# Fitting a minibinder to a response regulator

How can a small protein cover a patch of hydrophobic side chains while accommodating the positive and negative charges around it? That is the problem posed by this site on a response regulator from Aggregatilinea, approached here with a 64-residue minibinder. Every structure below, and every gain, loss or tie, is a computational estimate rather than a measurement.

Target sequence: MLKVERMATILIIEDELVLQRTLRRLLELEGHIVIAADNGIHGVKAAQEHKPDLIFCDIRMPALDGYGTLARLQQSQATASIPFVFMTAKASRTDIEQGLSLGIDNYLTKPFEASELLTIVNDKLYPG

Starting binder: QSLIEILREPLIRALNLYNRVKAREREGGSPEEEEKVPIIAELLPRIIESLDEAEERAARRRAQ

A model of the two together, with the target as the first chain:
């Protein structure tokens, strides 16, 4: 079966605005629609409203962190199946194991290269 | 070739640099590395603005 590149809607949940805006533009250059949220609470609302095809979410955020964000998304059938990728400065073995138990099979570890981000996007949008 | 294609690589390089500098800052990096954080944080918005302008021009050409 041939892979078909397609436009997708991607949600970025990241409280650091320079990184958030940069990721948005990079993904837009790749042909995607990007929704941005600056915290987990806004991220949950954006996911419910826009039903993105893929979510990137920072783990360490004030108030509602990435795990809390994921947990809320998993409470609704409308958002529970959306592919979800954590972005993290350091992923301990425990963090990785917790993410895997919640169905997260990829982490994007900071510092990351743009190519690593784009590879994950393609893998999640065109599963083998 | 196109301005958008030309600006893509600078954006990628600036993002990669930003990520490395921010990671070193979190680890208590040297004063030299801390000094770079404000510089790259100002550079990225300028690159993004240039991309916005380039894409606006390209969109006008496609609408012709």
């Amino acid at each position: 079966m041939l892979k078909v590149e397609r436009m997708a809607t991607i949600l970025i949940i990241e409280d650091e605005l320079v990184l958030q805006r940069t990721l948005r533009r990079l993904l837009e250059l790749e042909g995607h629609i990007v929704i941005a949220a600056d915290n987990g609470i806004h991220g949950v609302k954006a996911a419910q409203e826009h039903k993105p095809d893929l979510i990137f979410c920072d783990i360490r955020m004030p108030a509602l962190d990435g795990y809390g964000t994921l947990a809320r998304l998993q409470q609704s059938q409308a958002t529970a199946s959306i592919p979800f990728v954590f972005m993290t400065a350091k992923a301990s073995r425990t963090d990785i194991e917790q993410g895997l138990s919640l169905g997260i099979d990829n982490y994007l570890t900071k510092p990351f290269e743009a190519s690593e981000l784009l590879t994950i996007v393609n893998d999640k949008l065109y599963p083998g | 070739q196109s301005l958008i294609e030309i600006l893509r690589e600078p954006l990628i390089r600036a993002l990669n640099l930003y990520n490395r500098v921010k990671a070193r800052e979190r680890e208590g990096g040297s004063p030299e590395e801390e000094e770079k954080v404000p510089i790259i944080a100002e550079l990225l918005p300028r690159i993004i603005e240039s991309l916005d302008e380039a894409e606006e021009r390209a969109a006008r050409r496609r609408a012709q």

The binder's first helix lies across the target's helical leucines and reaches the loop around target P111. Its second helix faces target V18, R21 and R25. Each candidate carries binder mutations and is compared with the parent sequence, the best design up to that point.

## I48Y

Is I48Y predicted to make the binder–target association less stable?

Result: Yes, far less stable. In the parent, I48 on the second helix rests against target R21, T22 and R25. The candidate has no reliable pose, perhaps because tyrosine's ring is too bulky for this space.

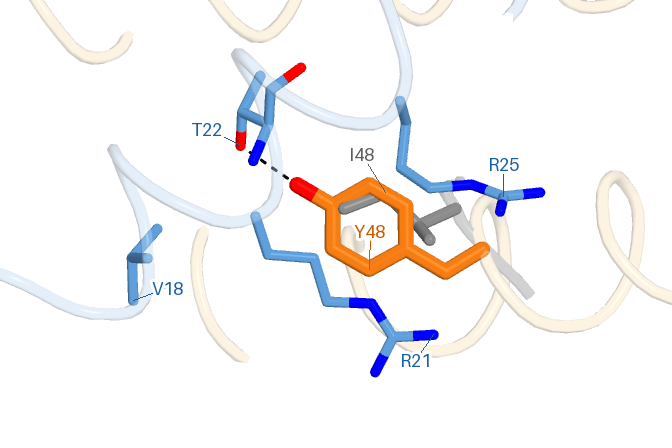
I48Y beside target V18, R21, T22 and R25, with the old side chain gray, the new one orange and target residues blue. The close-ups each come from a single predicted structure, whose polar contacts are dashed; only those that persist from model to model count as bonds in the text.

## L44S + D52L

Is L44S + D52L predicted to be the better binder?

Result: No, it is predicted to be much worse. The parent's L44 covers target V18, and its D52 pairs with target R25. Serine offers little hydrophobic surface and leucine no charge, but with placement uncertain, neither can be singled out.

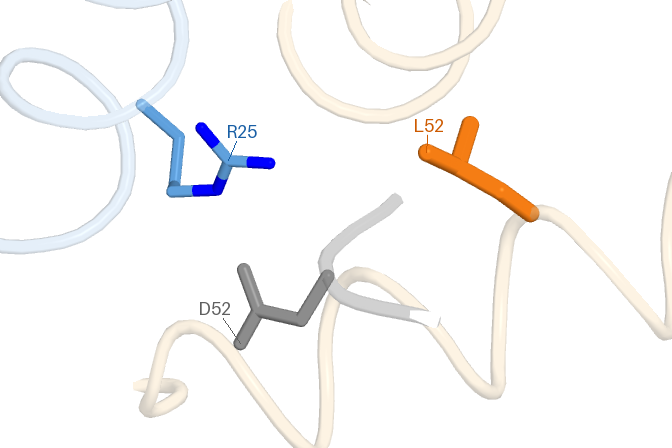
D52L near target R25, with the candidate laid onto the parent's pose.

## N19S + R20I + A23E

True or false: N19S + R20I + A23E is expected to outperform the parent sequence in binding.

Result: False, it is expected to fall far behind. Binder N19 and A23 touch target P111, N19 hydrogen-bonds to the target F112 backbone, and R20 pairs with target E113. No dependable pose emerges, plausibly because several holds on one loop change together.

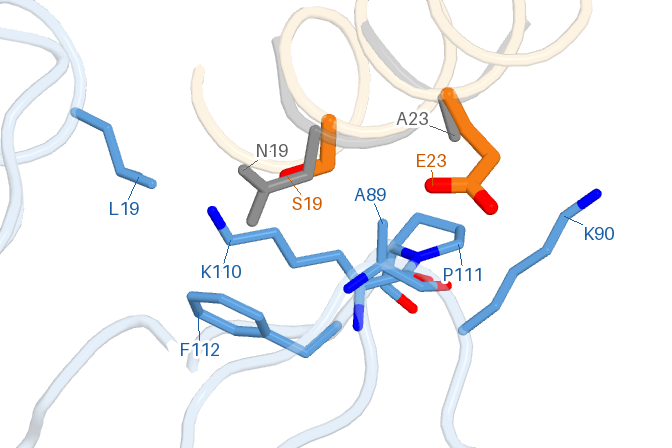
N19S and A23E laid onto the parent's pose, near target L19, A89, K110, P111 and F112.

## I48D

Is predicted binding preserved, improved or reduced following I48D?

Result: Reduced. Aspartate forms salt bridges with target R21 and R25 but gives up isoleucine's packing against them and target T22. Arginine has a nonpolar stem as well as a charged tip, and covering the stems seems to be worth more here.

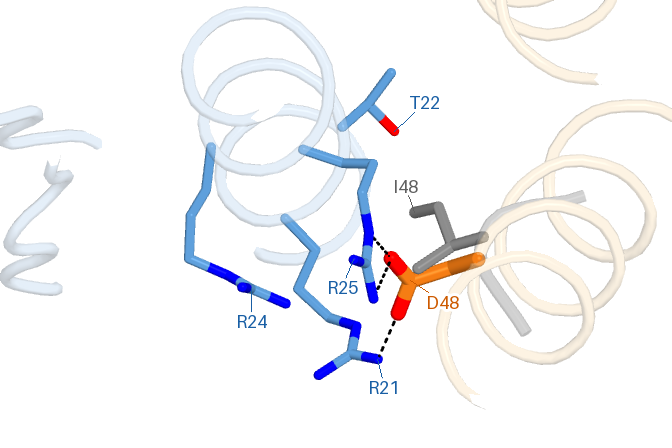
I48D among target R21, T22, R24 and R25.

## E55M

Can E55M be regarded as beneficial for modelled engagement of the target?

Result: No, it makes little difference. The salt bridge to target R25 disappears, and methionine finds no lasting contact. That bridge appears dispensable, possibly because binder D52 can pair with the same arginine.

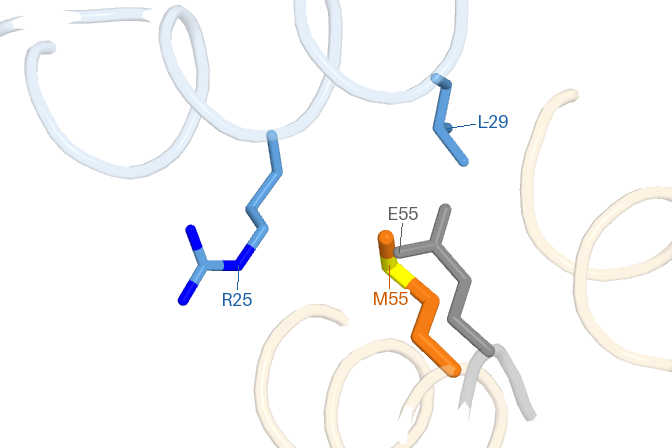
E55M near target R25 and L29.

## R8F + N16Y + E55Y

Is R8F + N16Y + E55Y bad news for predicted binding?

Result: Yes, very bad news, and the pose is uncertain. Aromatic rings replace binder R8, which pairs with target E30; N16, which hydrogen-bonds to target E113 and the A114 backbone; and E55. Since E55 tolerates methionine, the first two are likelier culprits, though neither is isolated.

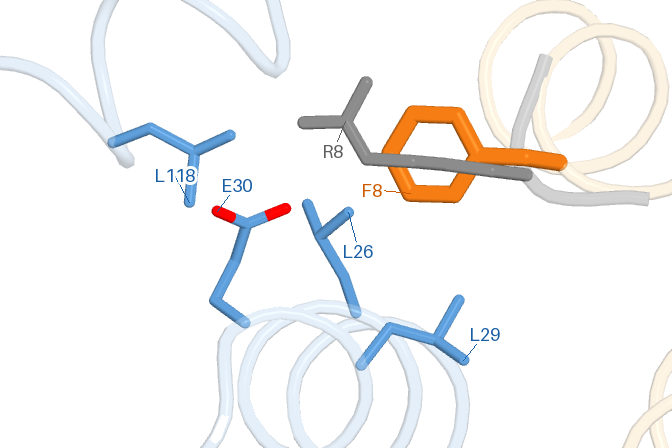
R8F laid onto the parent's pose, near target L26, L29, E30 and L118.

## G28N + E35R + D52G

Does G28N + E35R + D52G make the modelled association less stable?

Result: No, stability is about the same. Binder positions 28 and 35 stay clear of the target. Glycine loses D52's bridge to target R25, and binder R26 leaves target A89. The tie suggests that D52 is also expendable, at least with E55 present. The parent is kept.

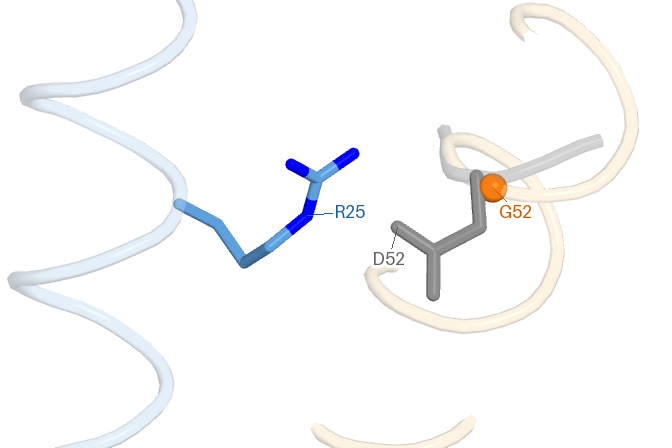
D52G near target R25.

## L11F + D52E + E55D

Is L11F + D52E + E55D predicted to bind better?

Result: No, it is predicted to bind worse, with no trustworthy pose. The parent's L11 nestles among target T22, R25 and L26. Both acidic replacements keep their charge beside target R25, so crowding by phenylalanine is a reasonable but unproven explanation.

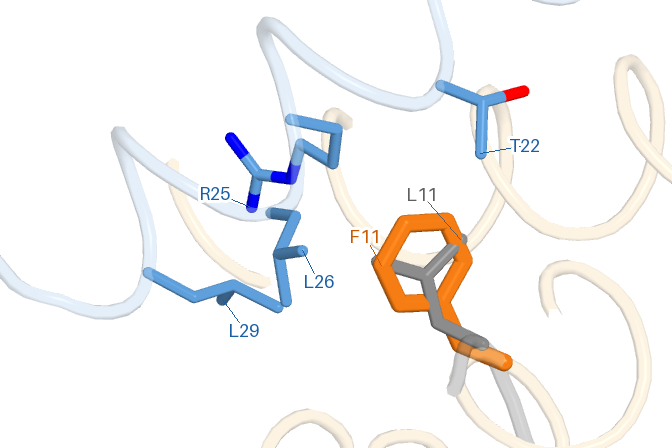
L11F among target T22, R25, L26 and L29.

## N16M + I48N

True or false: N16M + I48N is expected to outbind the parent sequence.

Result: False, it is expected to do far worse and cannot be placed reliably. Methionine cannot reproduce N16's side-chain hydrogen bonding near target E113 and A114, while asparagine puts a polar group where I48 packs against the target helix. Either could contribute.

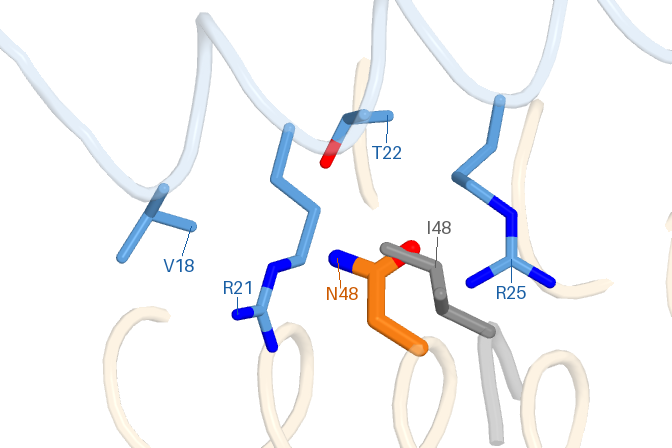
I48N beside target V18, R21, T22 and R25.

## I4E + Y18F + A23V

Does I4E + Y18F + A23V preserve, improve or reduce predicted binding?

Result: It reduces it sharply, leaving the pose unresolved. Binder I4 only grazes target L29, whereas Y18 hydrogen-bonds to target E16 and A23 sits against target P111. Losing tyrosine's hydroxyl or enlarging the alanine could each be costly.

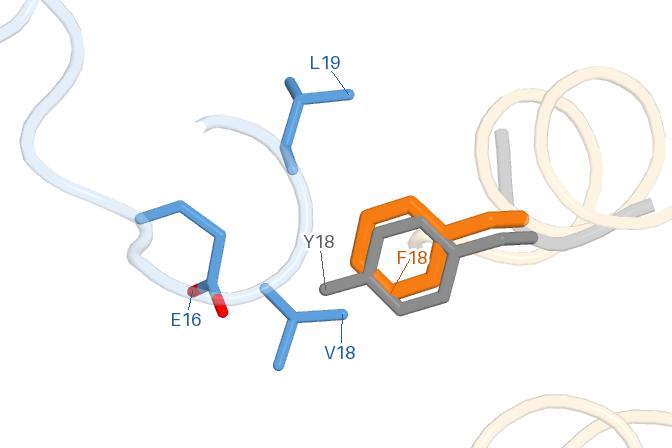
Y18F near target E16, V18 and L19.

## L11V

Is L11V computed to be beneficial for engaging the target?

Result: No, it is strongly detrimental, and no convincing pose remains. Valine is hydrophobic but shorter, and probably cannot fill leucine's space among target T22, R25 and L26. Together with the phenylalanine candidate, this suggests that the shape of leucine matters.

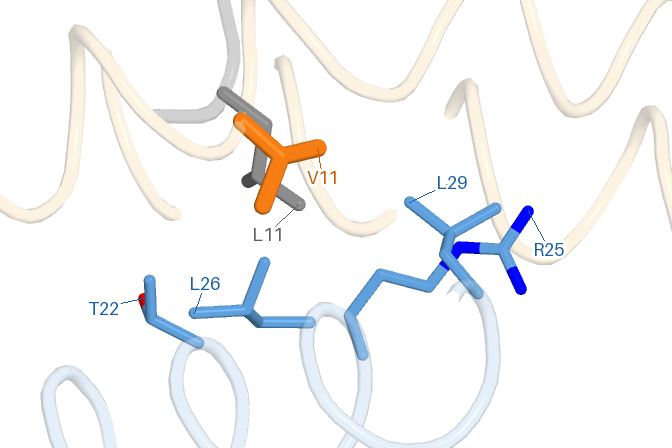
L11V among target T22, R25, L26 and L29.

## A23W + L51T

Is A23W + L51T bad news for modelled binding?

Result: Yes, it is bad news. Tryptophan adds bulk where alanine meets target P111, and threonine offers less hydrophobic surface where leucine meets target L29. Without a settled pose, the two effects cannot be separated.

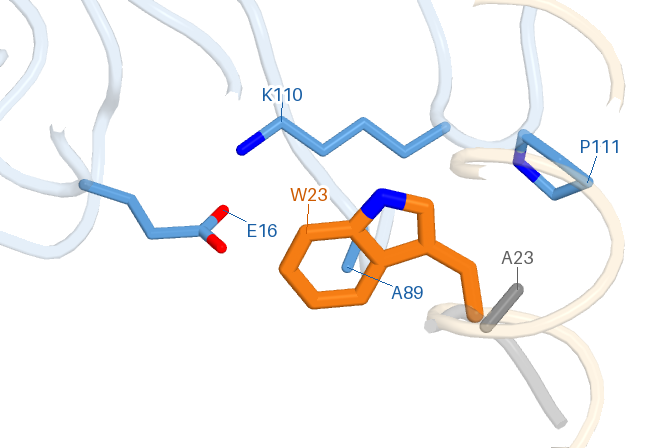
A23W near target E16, A89, K110 and P111.

## N19L

Is N19L predicted to make the association less stable?

Result: No, it becomes more stable. Asparagine touches target P111 and hydrogen-bonds to the target F112 backbone. Leucine gives up that bond but packs against target L19, K110, P111 and F112. Filling this largely nonpolar recess apparently outweighs the lost bond. The candidate becomes the parent sequence.

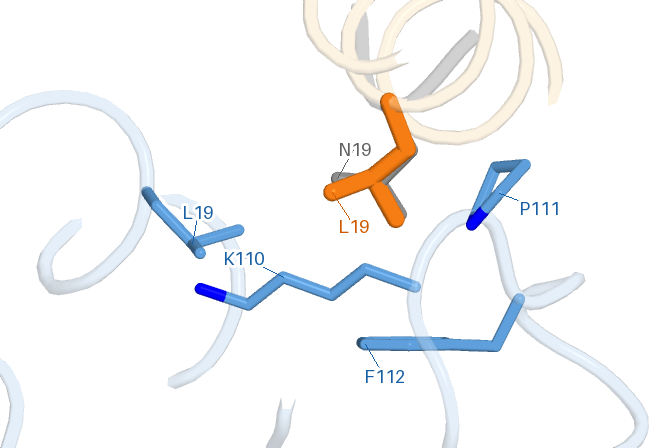
N19L among target L19, K110, P111 and F112.

## L15F + N16D + E27I

Is L15F + N16D + E27I predicted to be the better binder?

Result: No, it is predicted to be worse. Beyond leucine's contacts with target T22 and L23, F15 reaches target L19, L26, F112 and A114. However, binder L11 loses target T22, and binder I12 loses target L26.

D16 keeps the hydrogen bond to the target A114 backbone but brings negative charge close to target E113, while I27 drops a faint contact with target K90. Repulsion or disturbed packing may outweigh the ring's wider reach.

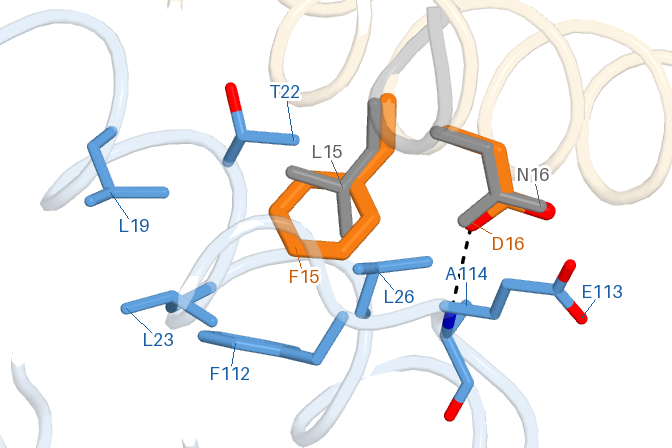
L15F and N16D near target L19, T22, L23, L26, F112, E113 and A114.

## L44I + L51I

True or false: L44I + L51I is expected to outperform the parent sequence in binding.

Result: True, it is expected to do better. I44 keeps leucine's contacts with target V18 and T22. I51 still covers target L29 but loses its packing and backbone hydrogen bond with target R25. Binder A41 now meets target V18, while binder I48 leaves target T22.

The second helix may sit slightly differently, but these contacts do not clearly explain the gain. Both mutations pass into the parent sequence.

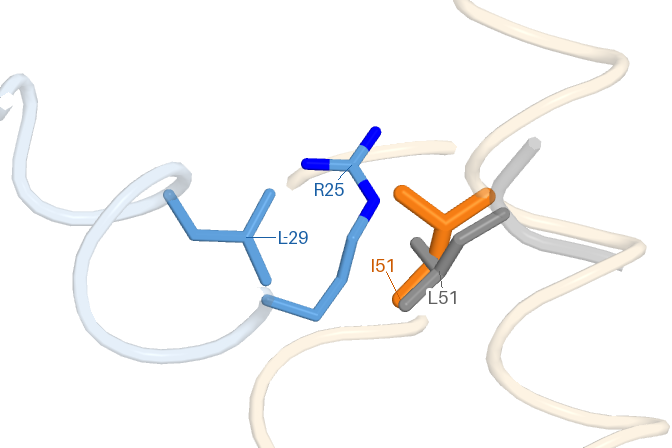
L51I near target R25 and L29.

## Y18I

Is predicted binding preserved, improved or reduced following Y18I?

Result: Greatly reduced, with no reliable pose. Tyrosine lies against target E16 and V18 and hydrogen-bonds to the glutamate. Isoleucine has neither ring nor hydroxyl. The phenylalanine candidate also lacks the hydroxyl, which is consistent with that bond mattering but does not prove it.

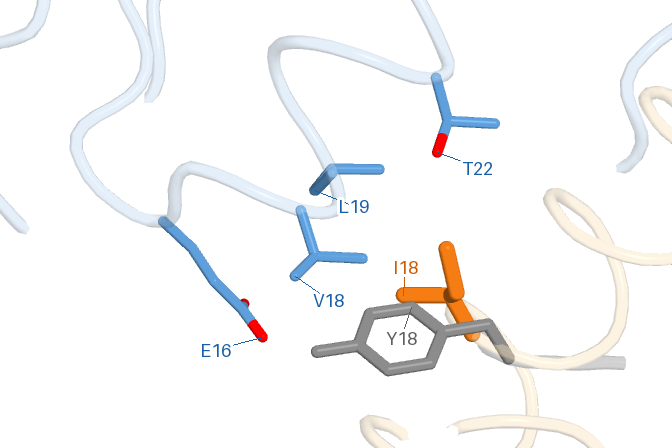
Y18I near target E16, V18, L19 and T22.

## K22M + E27D + P45D

Can K22M + E27D + P45D be regarded as beneficial for modelled engagement?

Result: Yes, it is beneficial. M22, like the lysine, only brushes target E16, and position 27 has no stable target contact before or after. D45 replaces a proline that makes no steady contact and forms a salt bridge with target R21.

That bridge is a plausible cause, and removing proline may also steady the helix, but no mutation is tested alone. All three are carried forward.

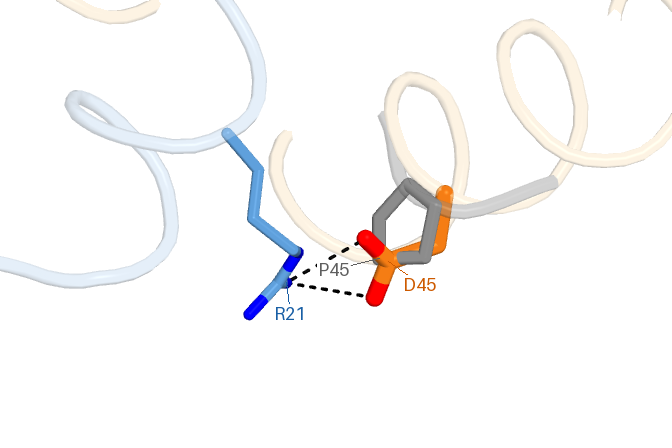
P45D beside target R21.

## The resulting design

The best design combines N19L + K22M + E27D + L44I + P45D + L51I. It is predicted to bind far better than the start, with a confidently modelled interface.

Final binder: QSLIEILREPLIRALNLYLRVMARERDGGSPEEEEKVPIIAELIDRIIESIDEAEERAARRRAQ

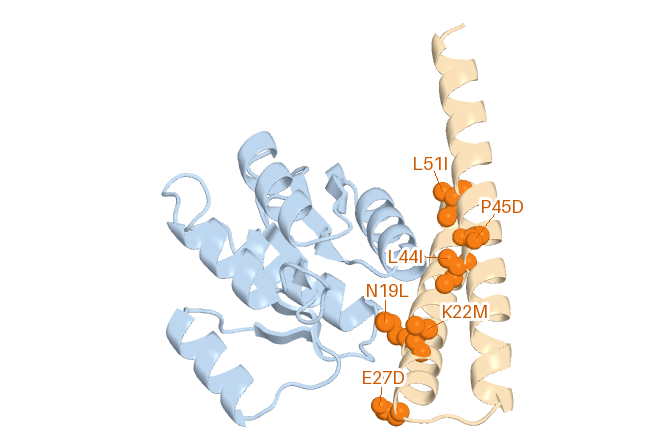
The final complex, with the target pale blue, the binder pale orange and side chains that differ from the start as orange spheres.

## What this target wants

The predictions favor well-fitted aliphatic side chains at the center: binder L11, I12 and L15 against the target's helices, and leucine at binder position 19 beside target P111 and F112. On the second helix, they favor I48 against the stems of target R21 and R25, flanked by isoleucines at 44 and 51.

Around this core, the favored design keeps binder Y18 for target E16, neutral N16 and positive R20 for target E113, R8 for target E30, and small A23 against target P111. It adds D45 for target R21. Of these, only Y18 is tested alone. Either of the binder's acids at 52 and 55 seems replaceable.

The predictions argue against shortening binder L11, replacing Y18 with isoleucine, or making position 48 aromatic or polar, even to gain salt bridges. More tentatively, they discourage bulky rings at binder positions 11, 15 and 23, and an acid at 16.